Interviewer: The surface in question is a patch of helices and loops rich in tryptophan, with acidic side chains around it. It belongs to a mycothiol-dependent maleylpyruvate isomerase metal-binding domain-containing protein from Actinomycetota, and the binder modelled on it is a nanobody. Here are the starting sequences.

Target: MKPADHIAALRRDTARIANAVQHRLDRAVPSCPGWQVADLVWHVSIVHMFWRMVASNAIAGPDTWSEPHRRHGDDLVPWFCEGAELTATVLESLAPNATAWTWGRRNTVDFIQRRVAQETAVHCWDALNAMGCNEPVEQALAVDGVDEFLDEVLPGLCQDLGGLVQTICLRANDSGDNWTIRVEDGSSHLTRACVRADATVTATASDLLLLLWGRCSPDQVQVDGDLAALQRFLTRANF

Starting binder: QVQLQESGGGLVQAGGSLRLSCAASGNIHSIFETGWYRQAPGKEREFVAAITIYGYRFYADSVKGRFTISRDNAKNTVYLQMNSLKPEDTAVYYCASSFKSYWGQGTQVTVSS

Structure prediction before any mutation:
Amino acid sequence: MKPADHIAALRRDTARIANAVQHRLDRAVPSCPGWQVADLVWHVSIVHMFWRMVASNAIAGPDTWSEPHRRHGDDLVPWFCEGAELTATVLESLAPNATAWTWGRRNTVDFIQRRVAQETAVHCWDALNAMGCNEPVEQALAVDGVDEFLDEVLPGLCQDLGGLVQTICLRANDSGDNWTIRVEDGSSHLTRACVRADATVTATASDLLLLLWGRCSPDQVQVDGDLAALQRFLTRANF
Amino acid sequence: QVQLQESGGGLVQAGGSLRLSCAASGNIHSIFETGWYRQAPGKEREFVAAITIYGYRFYADSVKGRFTISRDNAKNTVYLQMNSLKPEDTAVYYCASSFKSYWGQGTQVTVSS
């Protein structure tokens, strides 16, 4: 996906969150145990604010970040909407290759544009799911999200996996995209193809994305081969 | 709210090792990163190390190569392995999460010469 596609997804998904959560701030978020909808909306709001400040060089990174005063009740959703649009406008105005602090391996604005869109998409799914709406993440965004997780997120997570990990293949049966991850000795190797693996997961791109982010379990997807290897991987990779 | 509880502090000789733990409970899905900070008597609190929810790690220059931050997702616990300890590492060590929005009560580390 291009940076403009990420900004469009961000605007769409913030509008979807705002519409879904009106007057339901006290509802539980099943995919985020211990959260009410107010907590979810607040979290997304501060994620948006943090990244727009980092991307615009208003702060250099987390050391100078100060969380704003939390909004409540009728103030929260309007504040979320205003902050989301400001974030989209700031990120849209910046060159994708401009330097900005990130926690990842790439310190560029396009990392931030992608990360904000992807985090908002998963939390949009969380909000809709809390309302009883089981809508998938949009296919192109979900494919991009699986690729982002495997290429940008997983390398950091592998440093905690320590022991022997195995080879896992992910097959998106709706888009035709395939990924194979070999994890060993604290590192990961991504191949964008289906190769021999200990376990192969077949699902929609949306379900693969949600699996990686702990929103669904291996029992809800087709798994061929060593299920225990997949479960060990997911237990260690999920937060 | 998020609650953070540090443990593993104590008295150790120079050159020794300690492992600090930070156990998180409560609304843990609001945690974006977890970090260790330390404060020696009469000094300002300073950054030591941090790990993001995605596993990326950051260290202060003074501890690089000696300290290792890690996480056990199953236990919602972040660890700080401190090796080759020096007297100047003596401080109260605090864990903090969500970019210093939540703090533990601290654990004392004392390194004798």

What does the binder meet there?

Designer: In the model, its CDR2 loop lies along the target's Trp103 and the helix residues from Glu152 to Asp160. CDR1 faces the target's Pro33 and Trp35, and CDR3 reaches Phe50, Asp63, Trp65 and Glu67. Residues are numbered straight along each chain, not by an antibody scheme. Both the structures and the verdicts are computed, not measured: a structure prediction model's scoring of the interface decides whether a substitution counts as helping, and real binding is unknown.

Interviewer: Trial 1 is R57K, in CDR2. Rate it: helps, hurts, or neutral?

Designer: Neutral, by prediction, so the starting design stays the best design so far. The binder's Arg57 hydrogen-bonds to the target's Gln159 and forms a salt bridge with its Asp160. Lys57 keeps only the salt bridge. Probably the positive charge opposite Asp160 matters more than the extra hydrogen bond.

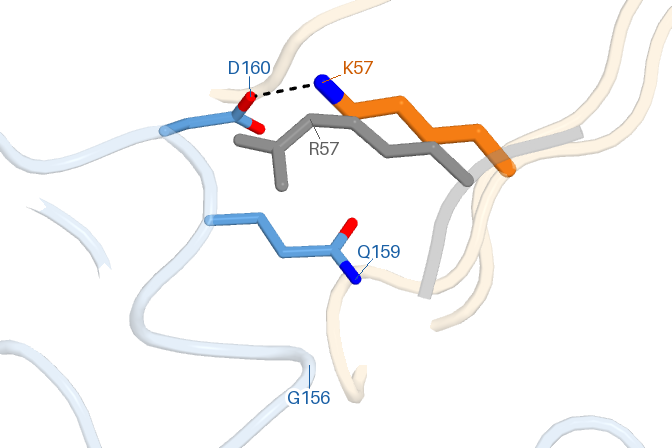
Close-up of R57K near the target's Gly156, Gln159 and Asp160, with the old side chain gray, the new one orange and the target's residues blue. These views use one predicted model apiece and draw its polar contacts as dashes; the description keeps to bonds found in a majority of the models.

Interviewer: Trial 2 combines H29I in CDR1, I53W in CDR2 and S101R in CDR3. Is the set an upgrade over the best design so far for binding?

Designer: No, it's a predicted downgrade, and it is set aside. Beforehand, His29 packs against the target's Pro33 and Trp35, Ile53 against Phe239, and Ser101 hydrogen-bonds to Glu67. Afterwards the model settles on no placement it trusts, so the new contacts can't be read. Nothing here separates the three substitutions, and the cause stays open.

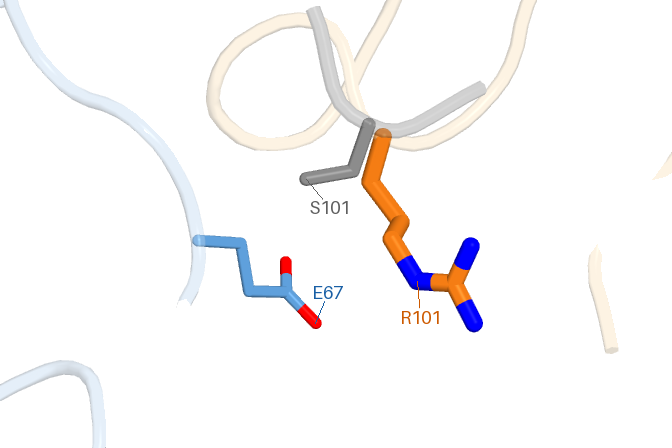
Close-up of S101R near the target's Glu67, with the variant laid onto the earlier design's pose.

Interviewer: Trial 3 is G55P, at a CDR2 glycine. Is this binder a worse binder after it than the best design so far?

Designer: Yes, it is predicted to bind worse, and the earlier design stands. Gly55 only grazes the target's Gly156, Leu157, Gln159 and Asp160. With Pro55 the model gives no dependable pose. A likely reason is size: the glycine sits close to the helix, and proline adds bulk there.

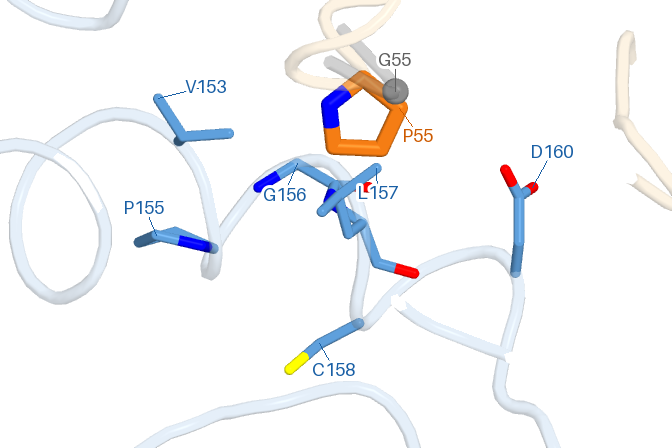
Close-up of G55P near the target's Val153, Pro155, Gly156, Leu157, Cys158 and Asp160, with the variant laid onto the earlier design's pose.

Interviewer: Trial 4 combines T52I and F58H in CDR2 with K100S in CDR3. Can the set be regarded as beneficial for engagement of the target?

Designer: Yes, it is predicted to be beneficial, and it becomes the best design so far. Thr52 packs on the target's Trp103; Ile52 covers Trp101 as well, a plausible gain for a greasier side chain. Yet His58 only brushes Trp103, where Phe58 packed on both tryptophans, and Ser100 loses the hydrogen bond Lys100 made to the backbone of Asp63. Tyr56 gains Pro155, while Ile53 loses Phe239. The contacts cut both ways, so the credit can't be assigned to any one substitution.

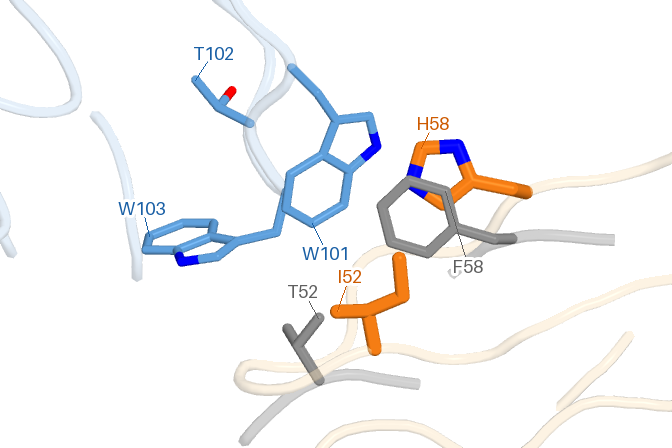
Close-up of F58H and T52I near the target's Trp101, Thr102 and Trp103.

Interviewer: Trial 5 is Y56P, in CDR2. Rate it: helps, hurts, or neutral?

Designer: Hurts, and by a large predicted margin; it is not carried forward. Tyr56 packs on the target's Trp103, Gly104, Arg105, Glu152, Pro155 and Gly156, and its side chain hydrogen-bonds to the backbone of Glu152. With Pro56 the model finds no pose it can stand behind. Proline has neither the aromatic ring nor the hydroxyl, which probably costs much of that contact.

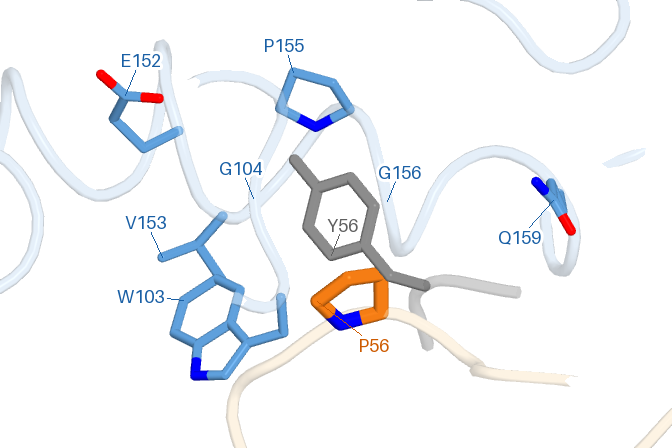
Close-up of Y56P near the target's Trp103, Gly104, Glu152, Val153, Pro155, Gly156 and Gln159.

Interviewer: Trial 6 returns to the CDR2 glycine with G55L. Is it an upgrade over the best design so far for binding?

Designer: No, it's a downgrade, predicted to be a large one, and it is dropped. Gly55 lightly touches the target's Gly156 and Gln159, and Leu55 leaves the model without a reliable placement. As with proline, the added bulk is the likeliest problem.

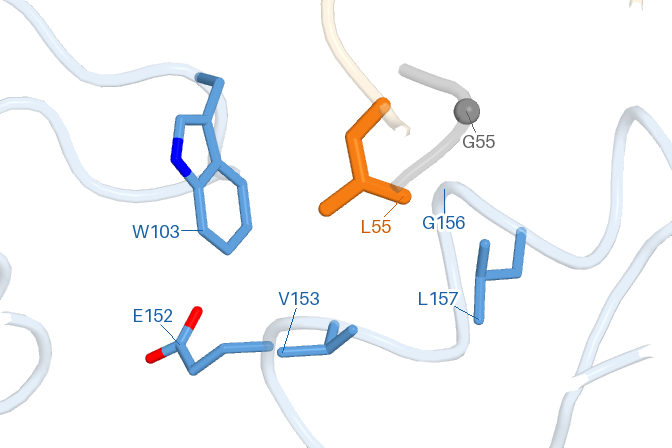
Close-up of G55L near the target's Trp103, Glu152, Val153, Gly156 and Leu157.

Interviewer: Trial 7 makes three CDR2 changes together: Y54L, G55R and Y56F. Is this binder a worse binder after them than the best design so far?

Designer: Yes, it is predicted to bind far worse, and the best design so far is unchanged. Tyr54 packs on the target's Trp103, Val153, Leu157 and Trp213, and shares a backbone-to-backbone hydrogen bond with Leu157. Tyr56 has the broad contacts already described. The variant's own pose is too uncertain to read. The set alters both tyrosines and the tight glycine at once, so the blame can't be divided.

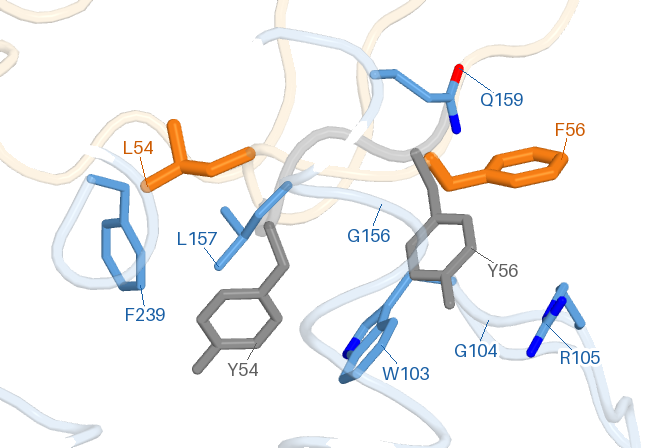
Close-up of Y56F and Y54L near the target's Trp103, Gly104, Arg105, Gly156, Leu157, Gln159 and Phe239, with the variant laid onto the earlier design's pose.

Interviewer: Trial 8 is Y56G, on its own. Can it be regarded as beneficial for engagement of the target?

Designer: No, it is detrimental, with a large predicted loss, and it goes no further. Glycine has no side chain to cover the target's Trp103 and Pro155 or to reach the backbone of Glu152. That absence is the probable reason, though the model offers no trustworthy pose to confirm it.

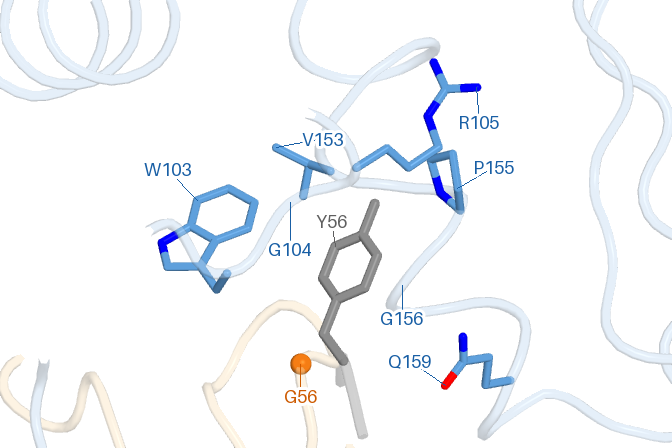
Close-up of Y56G near the target's Trp103, Gly104, Arg105, Val153, Pro155, Gly156 and Gln159.

Interviewer: Trial 9 combines H29P in CDR1 with Y54V and Y56F in CDR2. Rate the set: helps, hurts, or neutral?

Designer: Hurts, again by a large predicted margin, so nothing is kept. In the best design so far His29 just grazes the target's Trp35, while Tyr54 and Tyr56 carry wide contacts. Valine is smaller than tyrosine and not aromatic, which may weaken the packing at 54. Still, the three changes come together and the resulting pose is unclear.

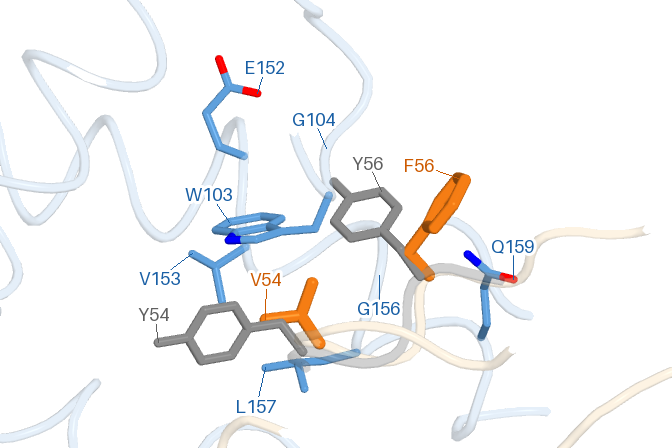
Close-up of Y56F and Y54V near the target's Trp103, Gly104, Glu152, Val153, Gly156, Leu157 and Gln159, with the variant laid onto the earlier design's pose.

Interviewer: Trial 10 is R57A, in CDR2. Is it an upgrade over the best design so far for binding?

Designer: No, it's a predicted downgrade, and Arg57 stays. Arg57 packs on the target's Gln159 and forms a salt bridge with Asp160. Ala57 holds no lasting contact, and the whole binder is modelled in a different pose. Alanine carries no charge to pair with Asp160, which probably explains the loss and fits the neutral result for lysine.

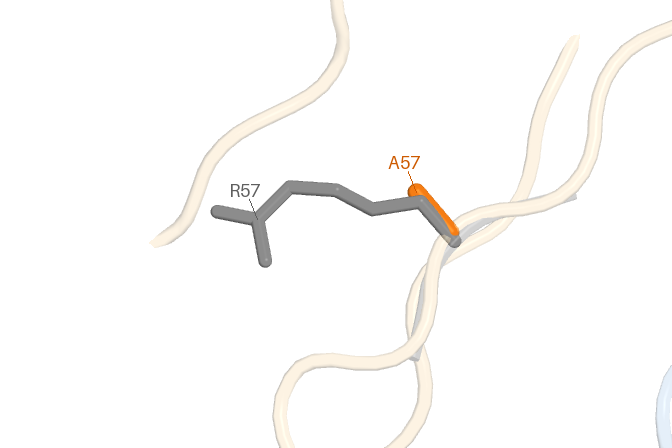
Close-up of R57A, with the old binder laid onto the new pose and no target residue close enough to be drawn.

Interviewer: Trial 11 is Y56N. Is this binder a worse binder after it than the best design so far?

Designer: Yes, it is predicted to bind worse, so Tyr56 remains. Asn56 still packs on the target's Trp103 and hydrogen-bonds to that residue's backbone, but the rest of tyrosine's contacts go. Elsewhere, His29 gains a hydrogen bond to the backbone of Pro33, Phe47 packs on Asp63, and Arg57 hydrogen-bonds to Gln159. These gains don't make up the difference, perhaps because asparagine is small and lacks an aromatic ring.

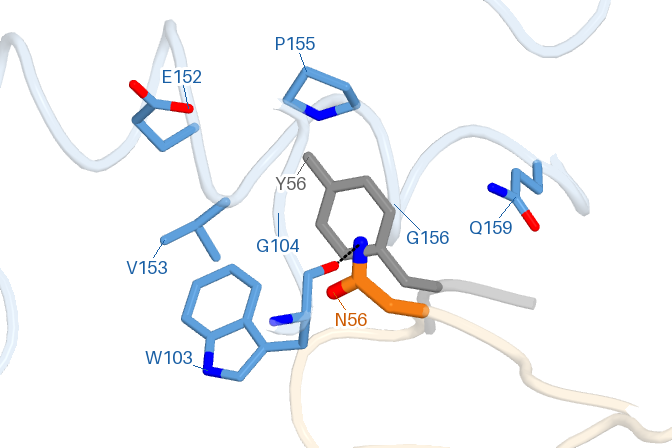
Close-up of Y56N near the target's Trp103, Gly104, Glu152, Val153, Pro155, Gly156 and Gln159.

Interviewer: Trial 12 is G55R, now alone. Can it be regarded as beneficial for engagement of the target?

Designer: No, it is detrimental, with a large predicted loss, and the glycine stays. The model can't place the variant with confidence. Arginine is long and bulky where Gly55 merely skims Gly156 and Gln159, so size is again the simplest explanation.

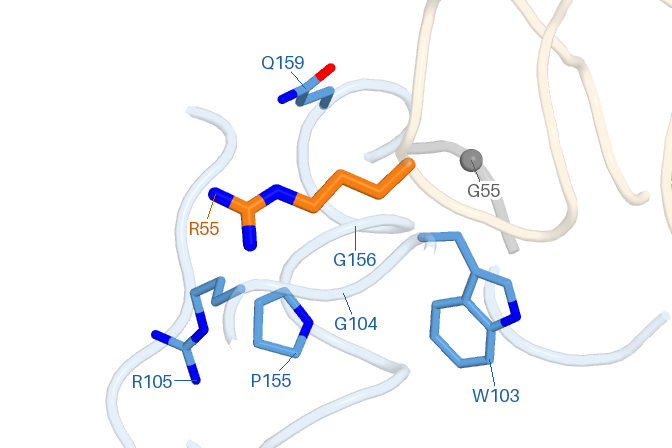
Close-up of G55R near the target's Trp103, Gly104, Arg105, Pro155, Gly156 and Gln159.

Interviewer: Trial 13 is G55Y. Rate it: helps, hurts, or neutral?

Designer: Hurts, by prediction, and it is left behind. An aromatic ring might seem suited to a tryptophan-rich surface, but Tyr55 yields no firm pose. Bulk at this position is the likely obstacle, as it is for proline, leucine and arginine.

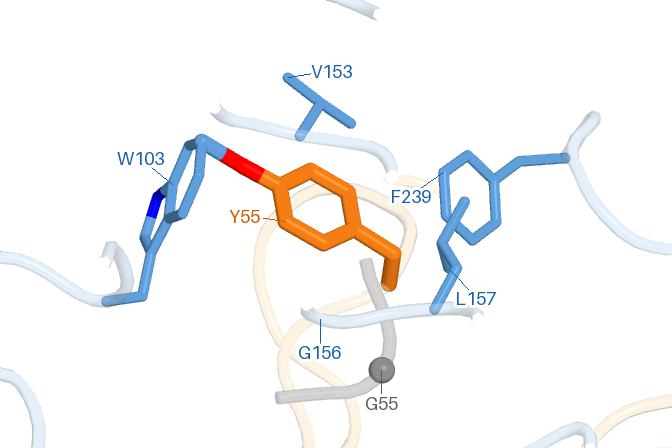
Close-up of G55Y near the target's Trp103, Val153, Gly156, Leu157 and Phe239.

Interviewer: Trial 14 combines Y54I, R57Y and H58F, all in CDR2. Is the set an upgrade over the best design so far for binding?

Designer: No, it's a downgrade, and a large one by prediction; none of it is kept. It removes Tyr54's ring from the target's Trp103, Val153, Leu157 and Trp213, and Arg57's charge from Asp160. Either loss could plausibly matter, but the trial doesn't isolate them, and the modelled pose is unreliable.

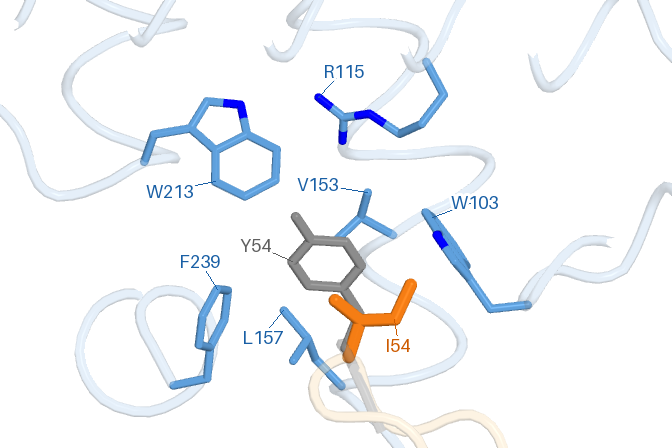
Close-up of Y54I near the target's Trp103, Arg115, Val153, Leu157, Trp213 and Phe239, with the variant laid onto the earlier design's pose.

Interviewer: Trial 15 is H29F, in CDR1. Is this binder a worse binder after it than the best design so far?

Designer: No, it is predicted to bind better, and it becomes the best design so far. His29 hardly meets the target's Trp35, whereas Phe29 packs on both Pro33 and Trp35. A greasy aromatic ring plausibly suits that pair. Ile53 also packs on Phe239, and Ser101 hydrogen-bonds to Glu67.

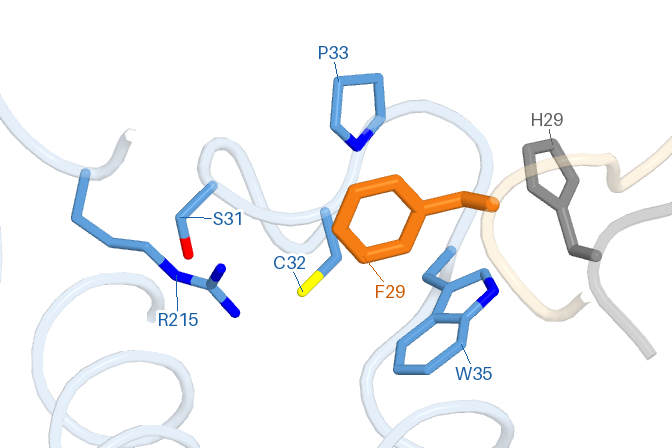
Close-up of H29F near the target's Ser31, Cys32, Pro33, Trp35 and Arg215.

Interviewer: Trial 16 is S98N, at the start of CDR3. Can it be regarded as beneficial for engagement of the target?

Designer: Yes, it is beneficial, with a large predicted gain, and it is the new best design so far. Ser98 scarcely contacts the target's Trp65; Asn98 hydrogen-bonds to Glu67. Its longer polar side chain probably reaches what serine can't. Phe99 adds packing on Asp63 and Trp101, and Tyr37 packs on Asp63, while Ser101 gives up its hydrogen bond to Glu67.

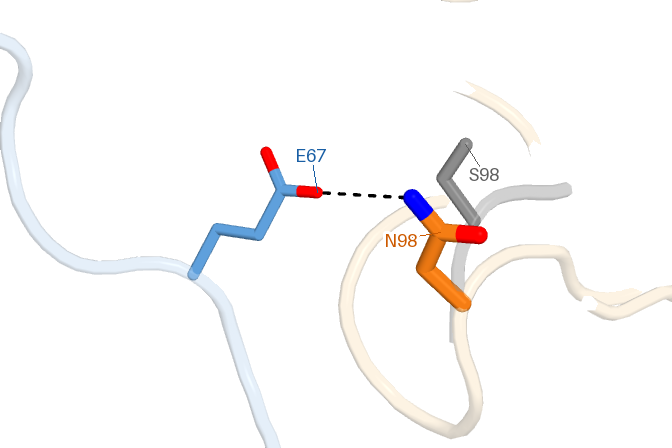
Close-up of S98N near the target's Glu67.

Interviewer: Trial 17 is N27H, in CDR1. Rate it: helps, hurts, or neutral?

Designer: Neutral, by prediction, so Asn27 stays. Asn27 has only a faint contact with the target's Trp35, and His27 has an equally faint one with Asp39. One weak touch replaces another, which may be why little changes.

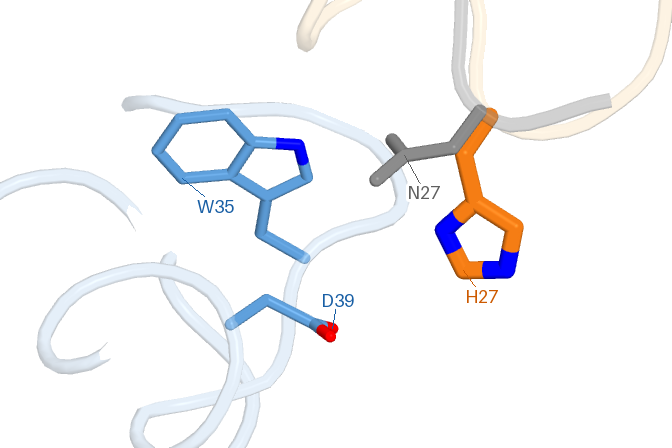
Close-up of N27H near the target's Trp35 and Asp39.

Interviewer: Which design stands at the end?

Designer: The one from trial 16, carrying T52I, F58H, K100S, H29F and S98N. It is predicted to be far better than the start, with a confidently modelled interface.

Final binder: QVQLQESGGGLVQAGGSLRLSCAASGNIFSIFETGWYRQAPGKEREFVAAIIIYGYRHYADSVKGRFTISRDNAKNTVYLQMNSLKPEDTAVYYCASNFSSYWGQGTQVTVSS

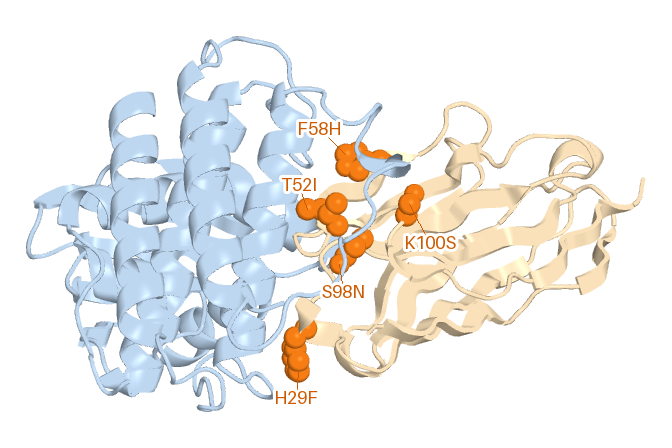
The whole final complex, with the target pale blue, the binder pale orange and the side chains that differ from the start shown as orange spheres.

Interviewer: So what does this target want from a binder?

Designer: The predictions favor a tyrosine at 56, whose ring covers Trp103 and whose side chain hydrogen-bonds to the backbone of Glu152; proline, glycine and asparagine all fare worse there. They favor a positive charge at 57 to face Asp160: lysine matches arginine, and alanine doesn't. Position 55 is best left as glycine, since all four larger residues tried alone lose. At 29, phenylalanine suits Pro33 and Trp35, and at 98, asparagine suits Glu67.

Tyr54 looks worth keeping for its packing on Trp103, Val153 and Trp213, but its replacements are only tried alongside other changes, so that lesson is tentative. So is any credit for Ile52, His58 or Ser100, which arrive together. In CDR3, Phe99 fills the space among Phe50, Pro62, Trp65 and Trp101 in the final model, though no trial tests it. Above all, the predictions advise against adding bulk at 55, shrinking Tyr56 or removing the charge at 57.